Fitting an antibody to a charged helical surface

A surface that mixes acids, bases and small side chains poses an awkward chemical problem. Its charged groups are costly to take out of water unless they find partners, while its alanines and glycines offer little to grip. The site on this target, a DUF4148 domain-containing protein from Betaproteobacteria, was such a surface, built from helices and loops.

The target sequence: MRISPIALVLFGALSLPAFAQAPAKDPTATPGIDKRRATQQQRIDQGVASGQITEREAARLQKGQARVERMKERAKADGKVTKQERARIHQAQNVESRKIAREKRDRQQRR

The starting antibody Fv, with its heavy and light chains: VH: QVQLVQSGAEVKKPGSSVKVSCKASGYTFSTYAIHWVRQAPGQGLEWMGVINTGSGGADYNQRFKGRVTITADESTSTAYMELSSLRSEDTAVYYCARPEIKSYVLAYWGQGTLVTVSS VL: DIVMTQTPLSLSVTPGQPASISCRSSRSLQLSENTSSLHWYLQKPGQSPQLLIYKASNRAIGVPDRFSGSGSGTDFTLKISRVEAEDVGVYYCSQEYDRPYTFGQGTKLEIK

Co-folded model of the target and the binder:
Amino acid sequence: MRISPIALVLFGALSLPAFAQAPAKDPTATPGIDKRRATQQQRIDQGVASGQITEREAARLQKGQARVERMKERAKADGKVTKQERARIHQAQNVESRKIAREKRDRQQRR
Amino acid sequence: QVQLVQSGAEVKKPGSSVKVSCKASGYTFSTYAIHWVRQAPGQGLEWMGVINTGSGGADYNQRFKGRVTITADESTSTAYMELSSLRSEDTAVYYCARPEIKSYVLAYWGQGTLVTVSS
Amino acid sequence: DIVMTQTPLSLSVTPGQPASISCRSSRSLQLSENTSSLHWYLQKPGQSPQLLIYKASNRAIGVPDRFSGSGSGTDFTLKISRVEAEDVGVYYCSQEYDRPYTFGQGTKLEIK
Repeated sequence: MRISPIALVLFGALSLPAFAQAPAKDPTATPGIDKRRATQQQRIDQGVASGQITEREAARLQKGQARVERMKERAKADGKVTKQERARIHQAQNVESRKIAREKRDRQQRR
Repeated sequence: QVQLVQSGAEVKKPGSSVKVSCKASGYTFSTYAIHWVRQAPGQGLEWMGVINTGSGGADYNQRFKGRVTITADESTSTAYMELSSLRSEDTAVYYCARPEIKSYVLAYWGQGTLVTVSS
Repeated sequence: DIVMTQTPLSLSVTPGQPASISCRSSRSLQLSENTSSLHWYLQKPGQSPQLLIYKASNRAIGVPDRFSGSGSGTDFTLKISRVEAEDVGVYYCSQEYDRPYTFGQGTKLEIK
């Protein structure tokens, strides 16, 4: 399964509630990227728990998650995460999403 | 409380088949795989295979491929292991086991089912 | 298949004395820099295996702190700082790095 780049853009443009005072926007905040990381981690965990993927395969996928985390931390280092940096990280997360789906699909097809 | 309760002991003749059940409770059955591990008397542990209880997909230790079939029934939260063409060396205690989500380790074990194969 | 080799296969220990069990794998079990897919089980007489140590060094819930695990890659050790009567049984190392899952031969621990 692939996650659409369109969904990533919509997520990053979420509006604040009209009836609540919003805190000042943090230029290093990455809420869309963080949510995708949590979702991808959940997909990996579910894959191992159900027997869809082995622990060795999960370890390979975790390396990809760690690479994306390092990209995110480097982007935050100068006090602002630019639009281009956000797009680059989301593209890396698209790659990781496809890797997770491929590992799960291969096991499911053999069973 | 996670529990795996297995069917009772069986005595079988060579050439026949045995089907051991493993009833799960205390969690959502389709979320976790069920593994099967056997132990011949006085011997170590031997992994037999695993089933994805949600999809029905199974993966087997090649030593048993062609003789072992692992299945699951979501409606009864029960996994099954069937071993065919039984031989005396198949005499063993058969265990089902379930992984823990965070560690992925086989942390929950059934009580074991003794299968004795004798003429 | 990944071969797991335990030494010793039998251990007779005076109560209160330490014990040490070695487990070697034929291939690296390393999942990440700090994580190995190596686990230790205790099977007490007449019981199912129970998890003692997971991922080489993490104690399972309820396991006394006199049990400790160490090692990485291909060499692992289980230590019991002071053996007690309730520790009798057979100790198995296991790998869940790759299928088929495999176990060491077991180390039978007895009290002298």

All structures were modelled, and every effect on binding was a computational judgement drawn from how a structure predictor scored the interface, with nothing measured. Numbering runs sequentially along each chain rather than by an antibody scheme. Antibody residues carry their chain name, and all others are the target's.

At the start, the heavy chain covered target Asp45, Val48, Ala49 and Ser50, while the light chain lay over Thr54, Glu55 and Arg56. A script chose the mutations, and each round was compared with the baseline, the best design up to that point.

Round 1 made light-chain L31F + E96K. The leucine had rested against target Glu55 and Ala59, and the glutamate had sat near Glu55, acid beside acid. The pair was superior by the score and became the baseline. Light-chain Phe31 spread over Ala58, Ala59 and Gln62, and light-chain Lys96 formed a salt bridge with Glu55, which lost its bonds to light-chain Ser37 and Lys55. Broader packing and relief of charge repulsion were both plausible causes, but this round could not separate them.

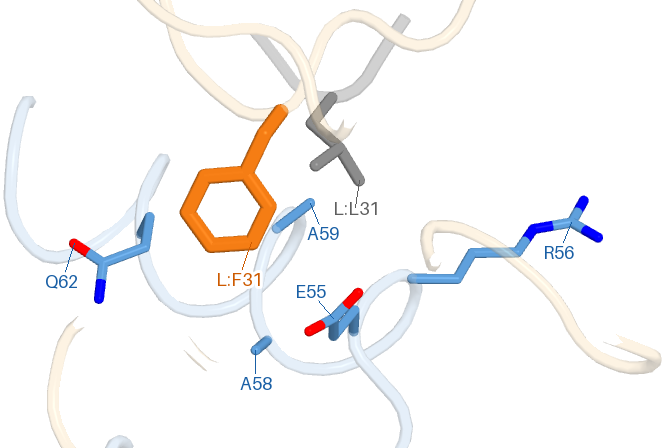
Light-chain L31F near target Glu55, Ala58, Ala59 and Gln62, with the old side chain gray, the new one orange and target residues blue. Only one of the repeated predictions is pictured each time, with dashes for its possible hydrogen bonds; the text follows the consensus of the predictions, so the two can differ.

Round 2 tried heavy-chain G57E, where the glycine had no lasting contact with the target. The ranking was essentially unchanged, and the baseline stayed. The glutamate only grazed Gln108, probably too peripheral a contact to matter.

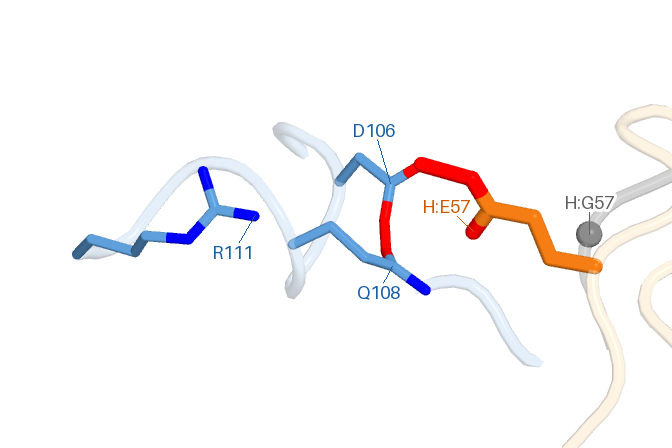
Heavy-chain G57E with target Asp106, Gln108 and Arg111.

In round 3, heavy-chain S103P replaced a serine that also made no steady contact. The variant ranked far lower and could not be placed reliably on the target. Proline restricts the backbone and removes an amide hydrogen, so it may have distorted the loop carrying heavy-chain Tyr104, a direct partner of Asp45.

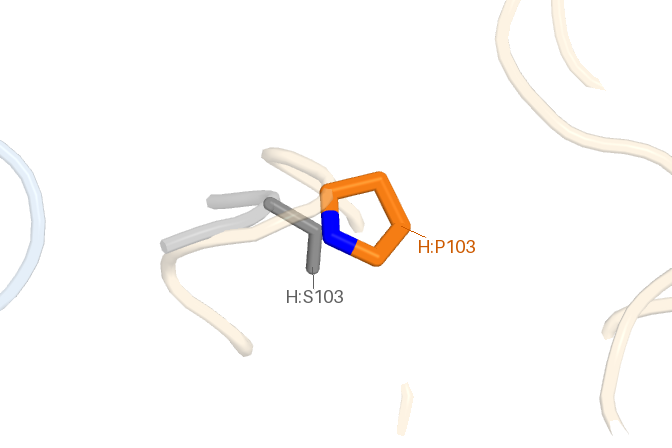
Heavy-chain S103P, with no target residue near enough to draw.

Round 4 combined heavy-chain K102G + light-chain K96E. The first lysine had brushed target Asp45, and the second had held the salt bridge to Glu55. This design was far inferior by the score, with no dependable binding mode. Restoring an acid beside Glu55 probably hurt, but the starting design had docked with that acid, so a loop loosened by glycine may have contributed.

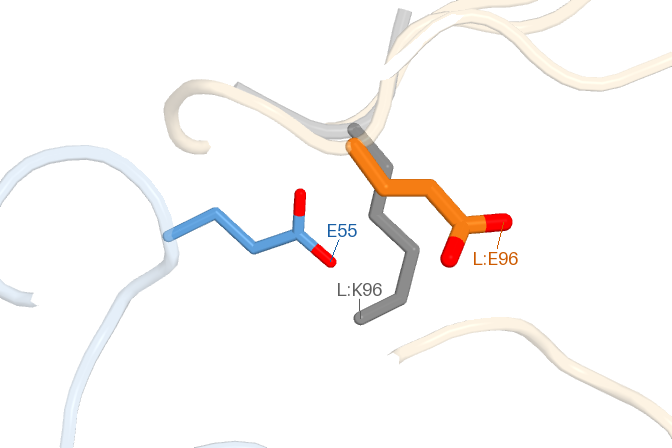
Light-chain K96E beside target Glu55.

Round 5 brought heavy-chain I51H + light-chain D98Q. The isoleucine had lightly met target Ser50, and the aspartate had been salt-bridged to Arg56. The result ranked lower. The histidine made no steady contact, and the glutamine kept a hydrogen bond to Arg56 without the charge pairing. Heavy-chain Thr53 and Gly54 gained backbone bonds to Ser50, while light-chain Phe31 left Ala58 and Gln62. Either the lost charge or this rearrangement could have been responsible.

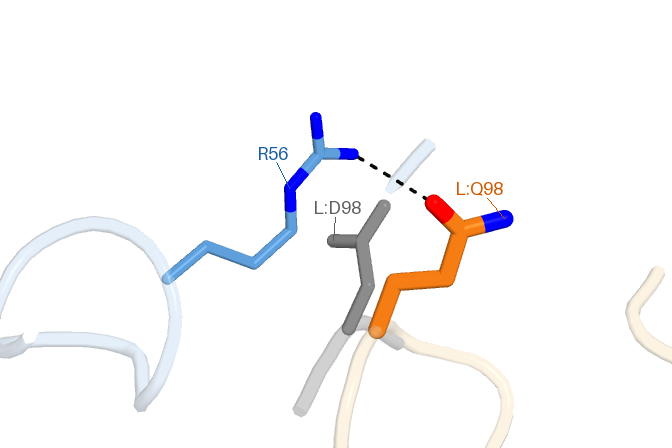
Light-chain D98Q beside target Arg56.

Round 6 tested light-chain F31L + Y97W. The phenylalanine had covered target Ala58, Ala59 and Gln62, and the tyrosine had lain against Arg56, bonded to it backbone to backbone. By the score, the pair was inferior. Tryptophan preserved both interactions, but leucine reached only Glu55 and Ala59, and light-chain Lys96 lost its salt bridge. The reduced coverage of the helix was a likely cost.

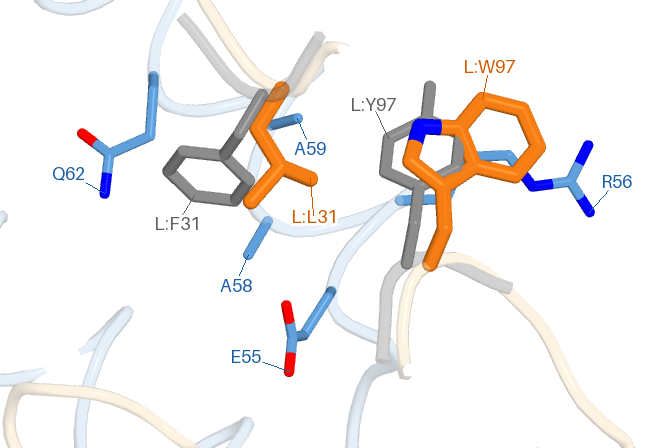
Light-chain F31L + Y97W with target Glu55, Arg56, Ala58, Ala59 and Gln62.

Round 7 paired heavy-chain I101L + light-chain F31L, changing an isoleucine that contacted target Asp45 and Gln46 and the phenylalanine over Ala58, Ala59 and Gln62. It ranked below the baseline. Heavy-chain Leu101 kept its contacts, whereas light-chain Leu31 again fell back to Glu55 and Ala59, and light-chain Tyr97 lost its backbone bond to Arg56. Two losses sharing F31L suggested that the ring mattered, though neither isolated it.

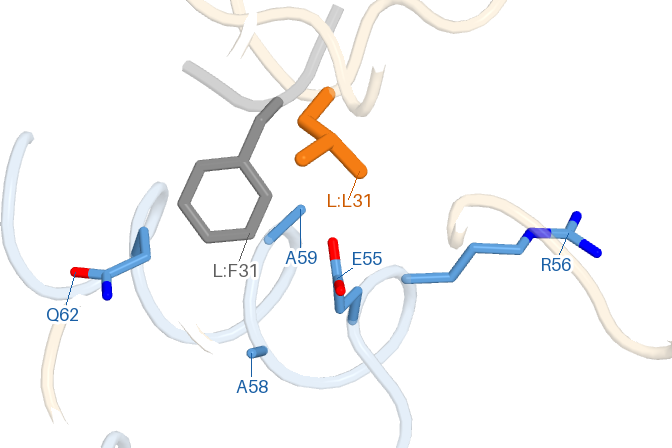
Light-chain F31L with target Glu55, Arg56, Ala58, Ala59 and Gln62.

Round 8 introduced heavy-chain Y32W + D59Y. The tyrosine had sat against target Ala49, and the aspartate had just reached Arg107. The score placed this variant lower. The new rings met those same partners, but the antibody shifted, gaining a contact with Arg111 while heavy-chain Thr31 and Ile101 let go of Gln46. The added bulk may have pushed it out of its earlier fit.

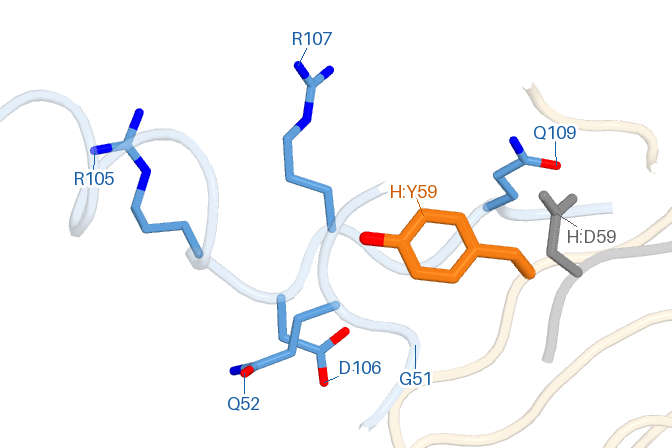
Heavy-chain D59Y with nearby target residues, including Gly51, Gln52 and Arg107.

In round 9, the mutations were heavy-chain A33K + I101Y. The alanine had touched target Ser50 and shared a backbone hydrogen bond with Ala49, and the isoleucine had leaned on Asp45 and Gln46. The design fell far in the ranking, and no trustworthy complex emerged. Where two backbones approach so closely, a lysine probably had no room, although the larger tyrosine could also have clashed.

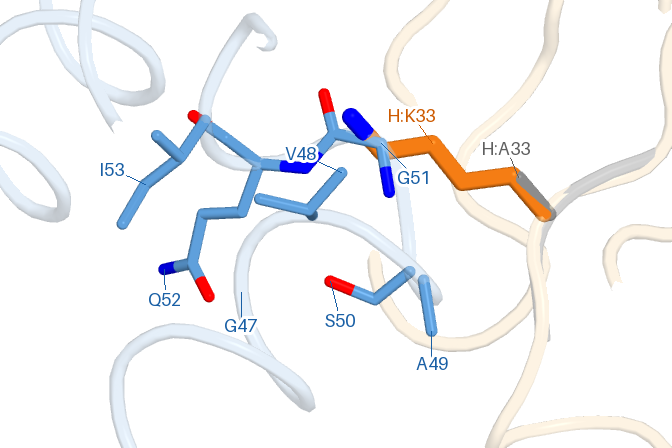
Heavy-chain A33K laid onto the earlier design's pose, with target residues Gly47 through Ile53.

Round 10 made heavy-chain Y32N + light-chain Y97D, replacing the tyrosines that lay against target Ala49 and Arg56, respectively. The outcome was far inferior by the score, and the docking was uncertain. Short polar side chains presumably could not replace the surface of two rings, but the share of each was unknown.

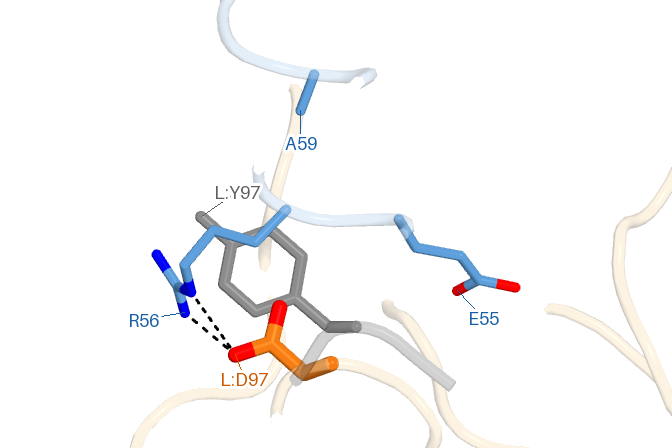
Light-chain Y97D with target Glu55, Arg56 and Ala59.

Round 11 tried light-chain Y97W + R99Y. The tyrosine had engaged target Arg56, while the arginine had touched Thr54 and sat near the like-charged Arg107. The variant ranked about level, so the baseline was retained. Tryptophan kept the backbone bond and extended to Glu55 and Ala59, and the new tyrosine met Thr54 and Arg107. The contacts did not explain why wider packing and less repulsion brought no gain.

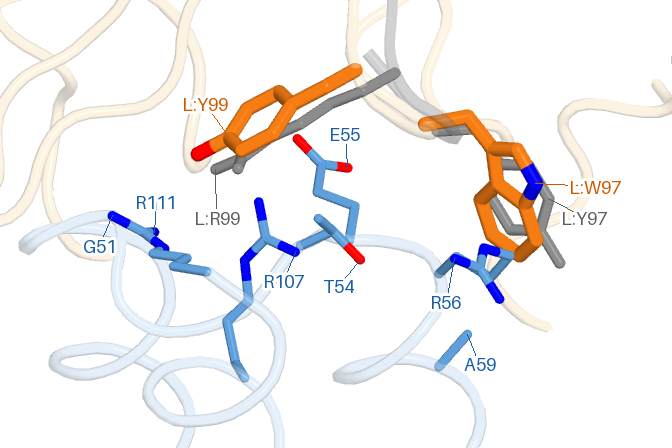
Light-chain Y97W + R99Y with target residues including Thr54, Glu55, Arg56, Ala59 and Arg107.

Round 12 joined heavy-chain Y32E + light-chain D98Y, changing the ring against target Ala49 and the acid paired with Arg56. It ranked far lower. The glutamate merely skimmed Gln46, Ala49 and Ser50. The new tyrosine touched Arg56 without a salt bridge, and light-chain Tyr97 lost its backbone bond there. Weakening the hold of both chains at once probably accounted for the size of the drop.

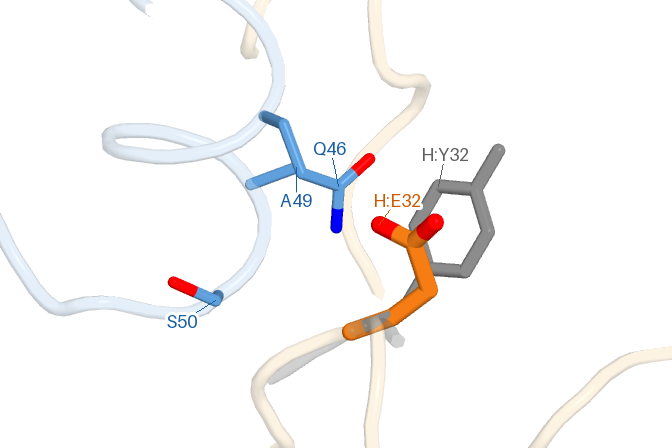
Heavy-chain Y32E with target Gln46, Ala49 and Ser50.

Round 13 made light-chain E33Y, at a glutamate in marginal contact with target Arg70. This proved inferior by the score. The tyrosine found no steady partner, light-chain Phe31 slid from Ala58 and Gln62 toward Glu55, and light-chain Tyr97 lost its backbone bond to Arg56. The harm seemed largely indirect, passed along through the loop.

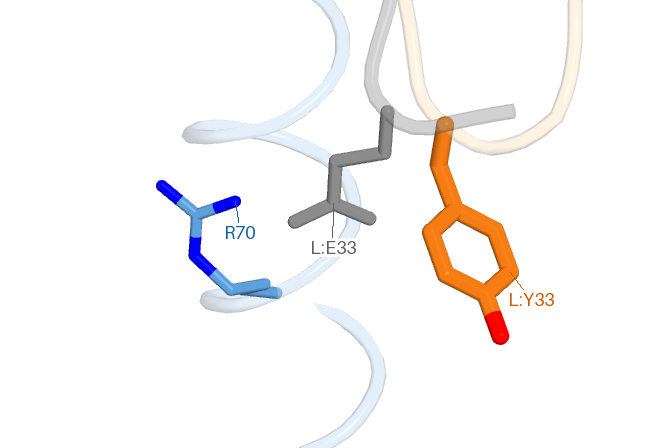
Light-chain E33Y with target Arg70.

Round 14 made light-chain Y101S, at a tyrosine in marginal contact with target Glu55. The variant ranked higher and became the new baseline. Serine itself had no steady contact, but light-chain Ser37 regained its hydrogen bond to Glu55 and light-chain Tyr97 settled against that residue. Light-chain Lys96 lost its packing there yet kept the salt bridge. Removing a bulky ring may have let its neighbours arrange themselves better around the acid.

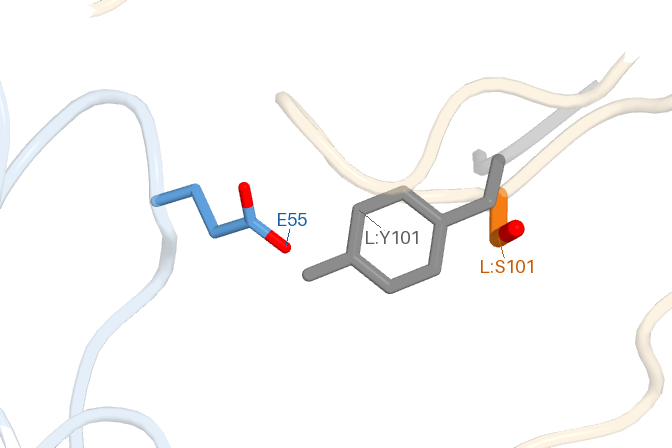
Light-chain Y101S near target Glu55.

Round 15 tested light-chain R27I + Y97F. The arginine had been near the like-charged target Arg56, and the tyrosine had packed and made backbone bonds with both Glu55 and Arg56. The score showed no real difference, and the baseline stood. Isoleucine only brushed Arg56, and phenylalanine kept all the tyrosine's contacts, suggesting that the hydroxyl was dispensable. Any benefit from removing the repulsion may have been offset by the loss of the bond from heavy-chain Thr31 to Gln46.

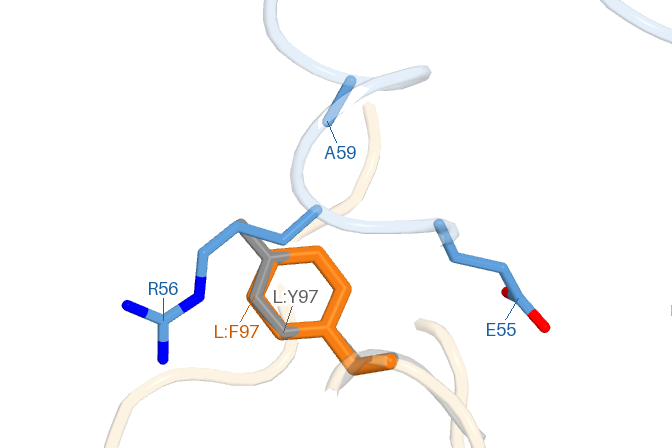
Light-chain Y97F with target Glu55, Arg56 and Ala59.

Round 16 made light-chain D98Y alone, replacing the aspartate salt-bridged to target Arg56. It was inferior by the score. Tyrosine still lay against the arginine, but the salt bridge was gone, as was the hydrogen bond from light-chain Arg99 to the Gly51 backbone. Together with rounds 5 and 12, this suggested that neither an amide nor a ring could stand in for the negative charge.

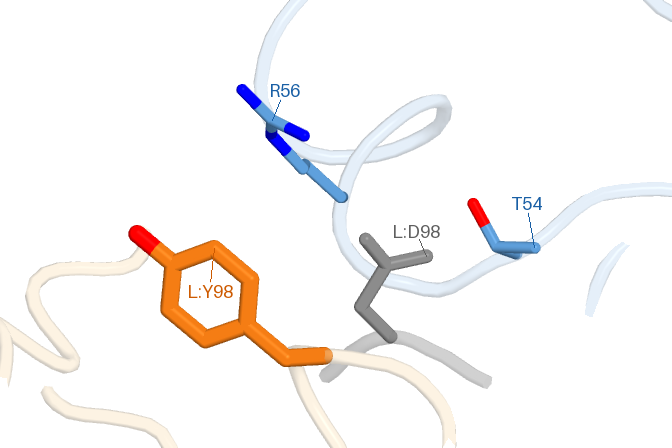
Light-chain D98Y with target Thr54 and Arg56.

The best design came from round 14 and carried light-chain L31F + E96K + Y101S. It ranked far higher than the start, with a confidently predicted interface.

The final sequences: VH: QVQLVQSGAEVKKPGSSVKVSCKASGYTFSTYAIHWVRQAPGQGLEWMGVINTGSGGADYNQRFKGRVTITADESTSTAYMELSSLRSEDTAVYYCARPEIKSYVLAYWGQGTLVTVSS VL: DIVMTQTPLSLSVTPGQPASISCRSSRSLQFSENTSSLHWYLQKPGQSPQLLIYKASNRAIGVPDRFSGSGSGTDFTLKISRVEAEDVGVYYCSQKYDRPSTFGQGTKLEIK

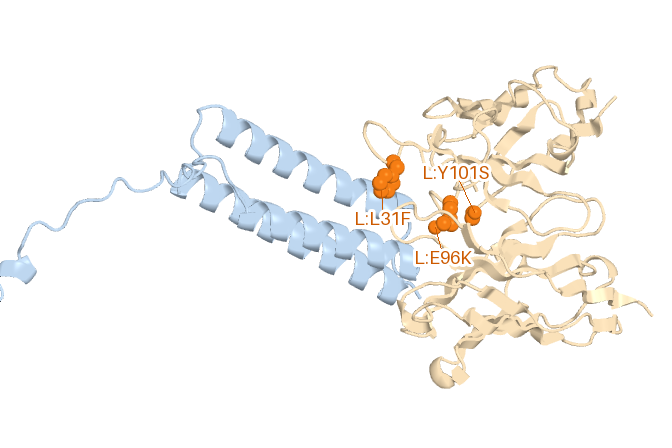
The final complex, with the target pale blue, the antibody pale orange and the side chains that differ from the start as orange spheres.

For this target, the predictions favored opposite charges facing its adjacent acid and base: light-chain Lys96 for Glu55 and light-chain Asp98 for Arg56. They also favored an aromatic ring at light-chain 97, whose backbone bonded to both, a phenylalanine at light-chain 31 over Ala58, Ala59 and Gln62, and a small side chain at light-chain 101. On the heavy-chain side, the modelled interface rested on Tyr32 and the small Ala33 at target Ala49 and Ser50, with Ile101 and Tyr104 around Asp45, while Asp59 paired with target Arg107 and Arg111. Several of these preferences came from paired mutations, and others from contacts alone.

The predictions argued against losing the acid opposite Arg56, putting proline at heavy-chain 103 or placing tyrosine at light-chain 33. Less certainly, they disfavored an acid beside Glu55, short polar replacements for the contacting tyrosines, and extra bulk where the heavy chain met Ala49 and Ser50.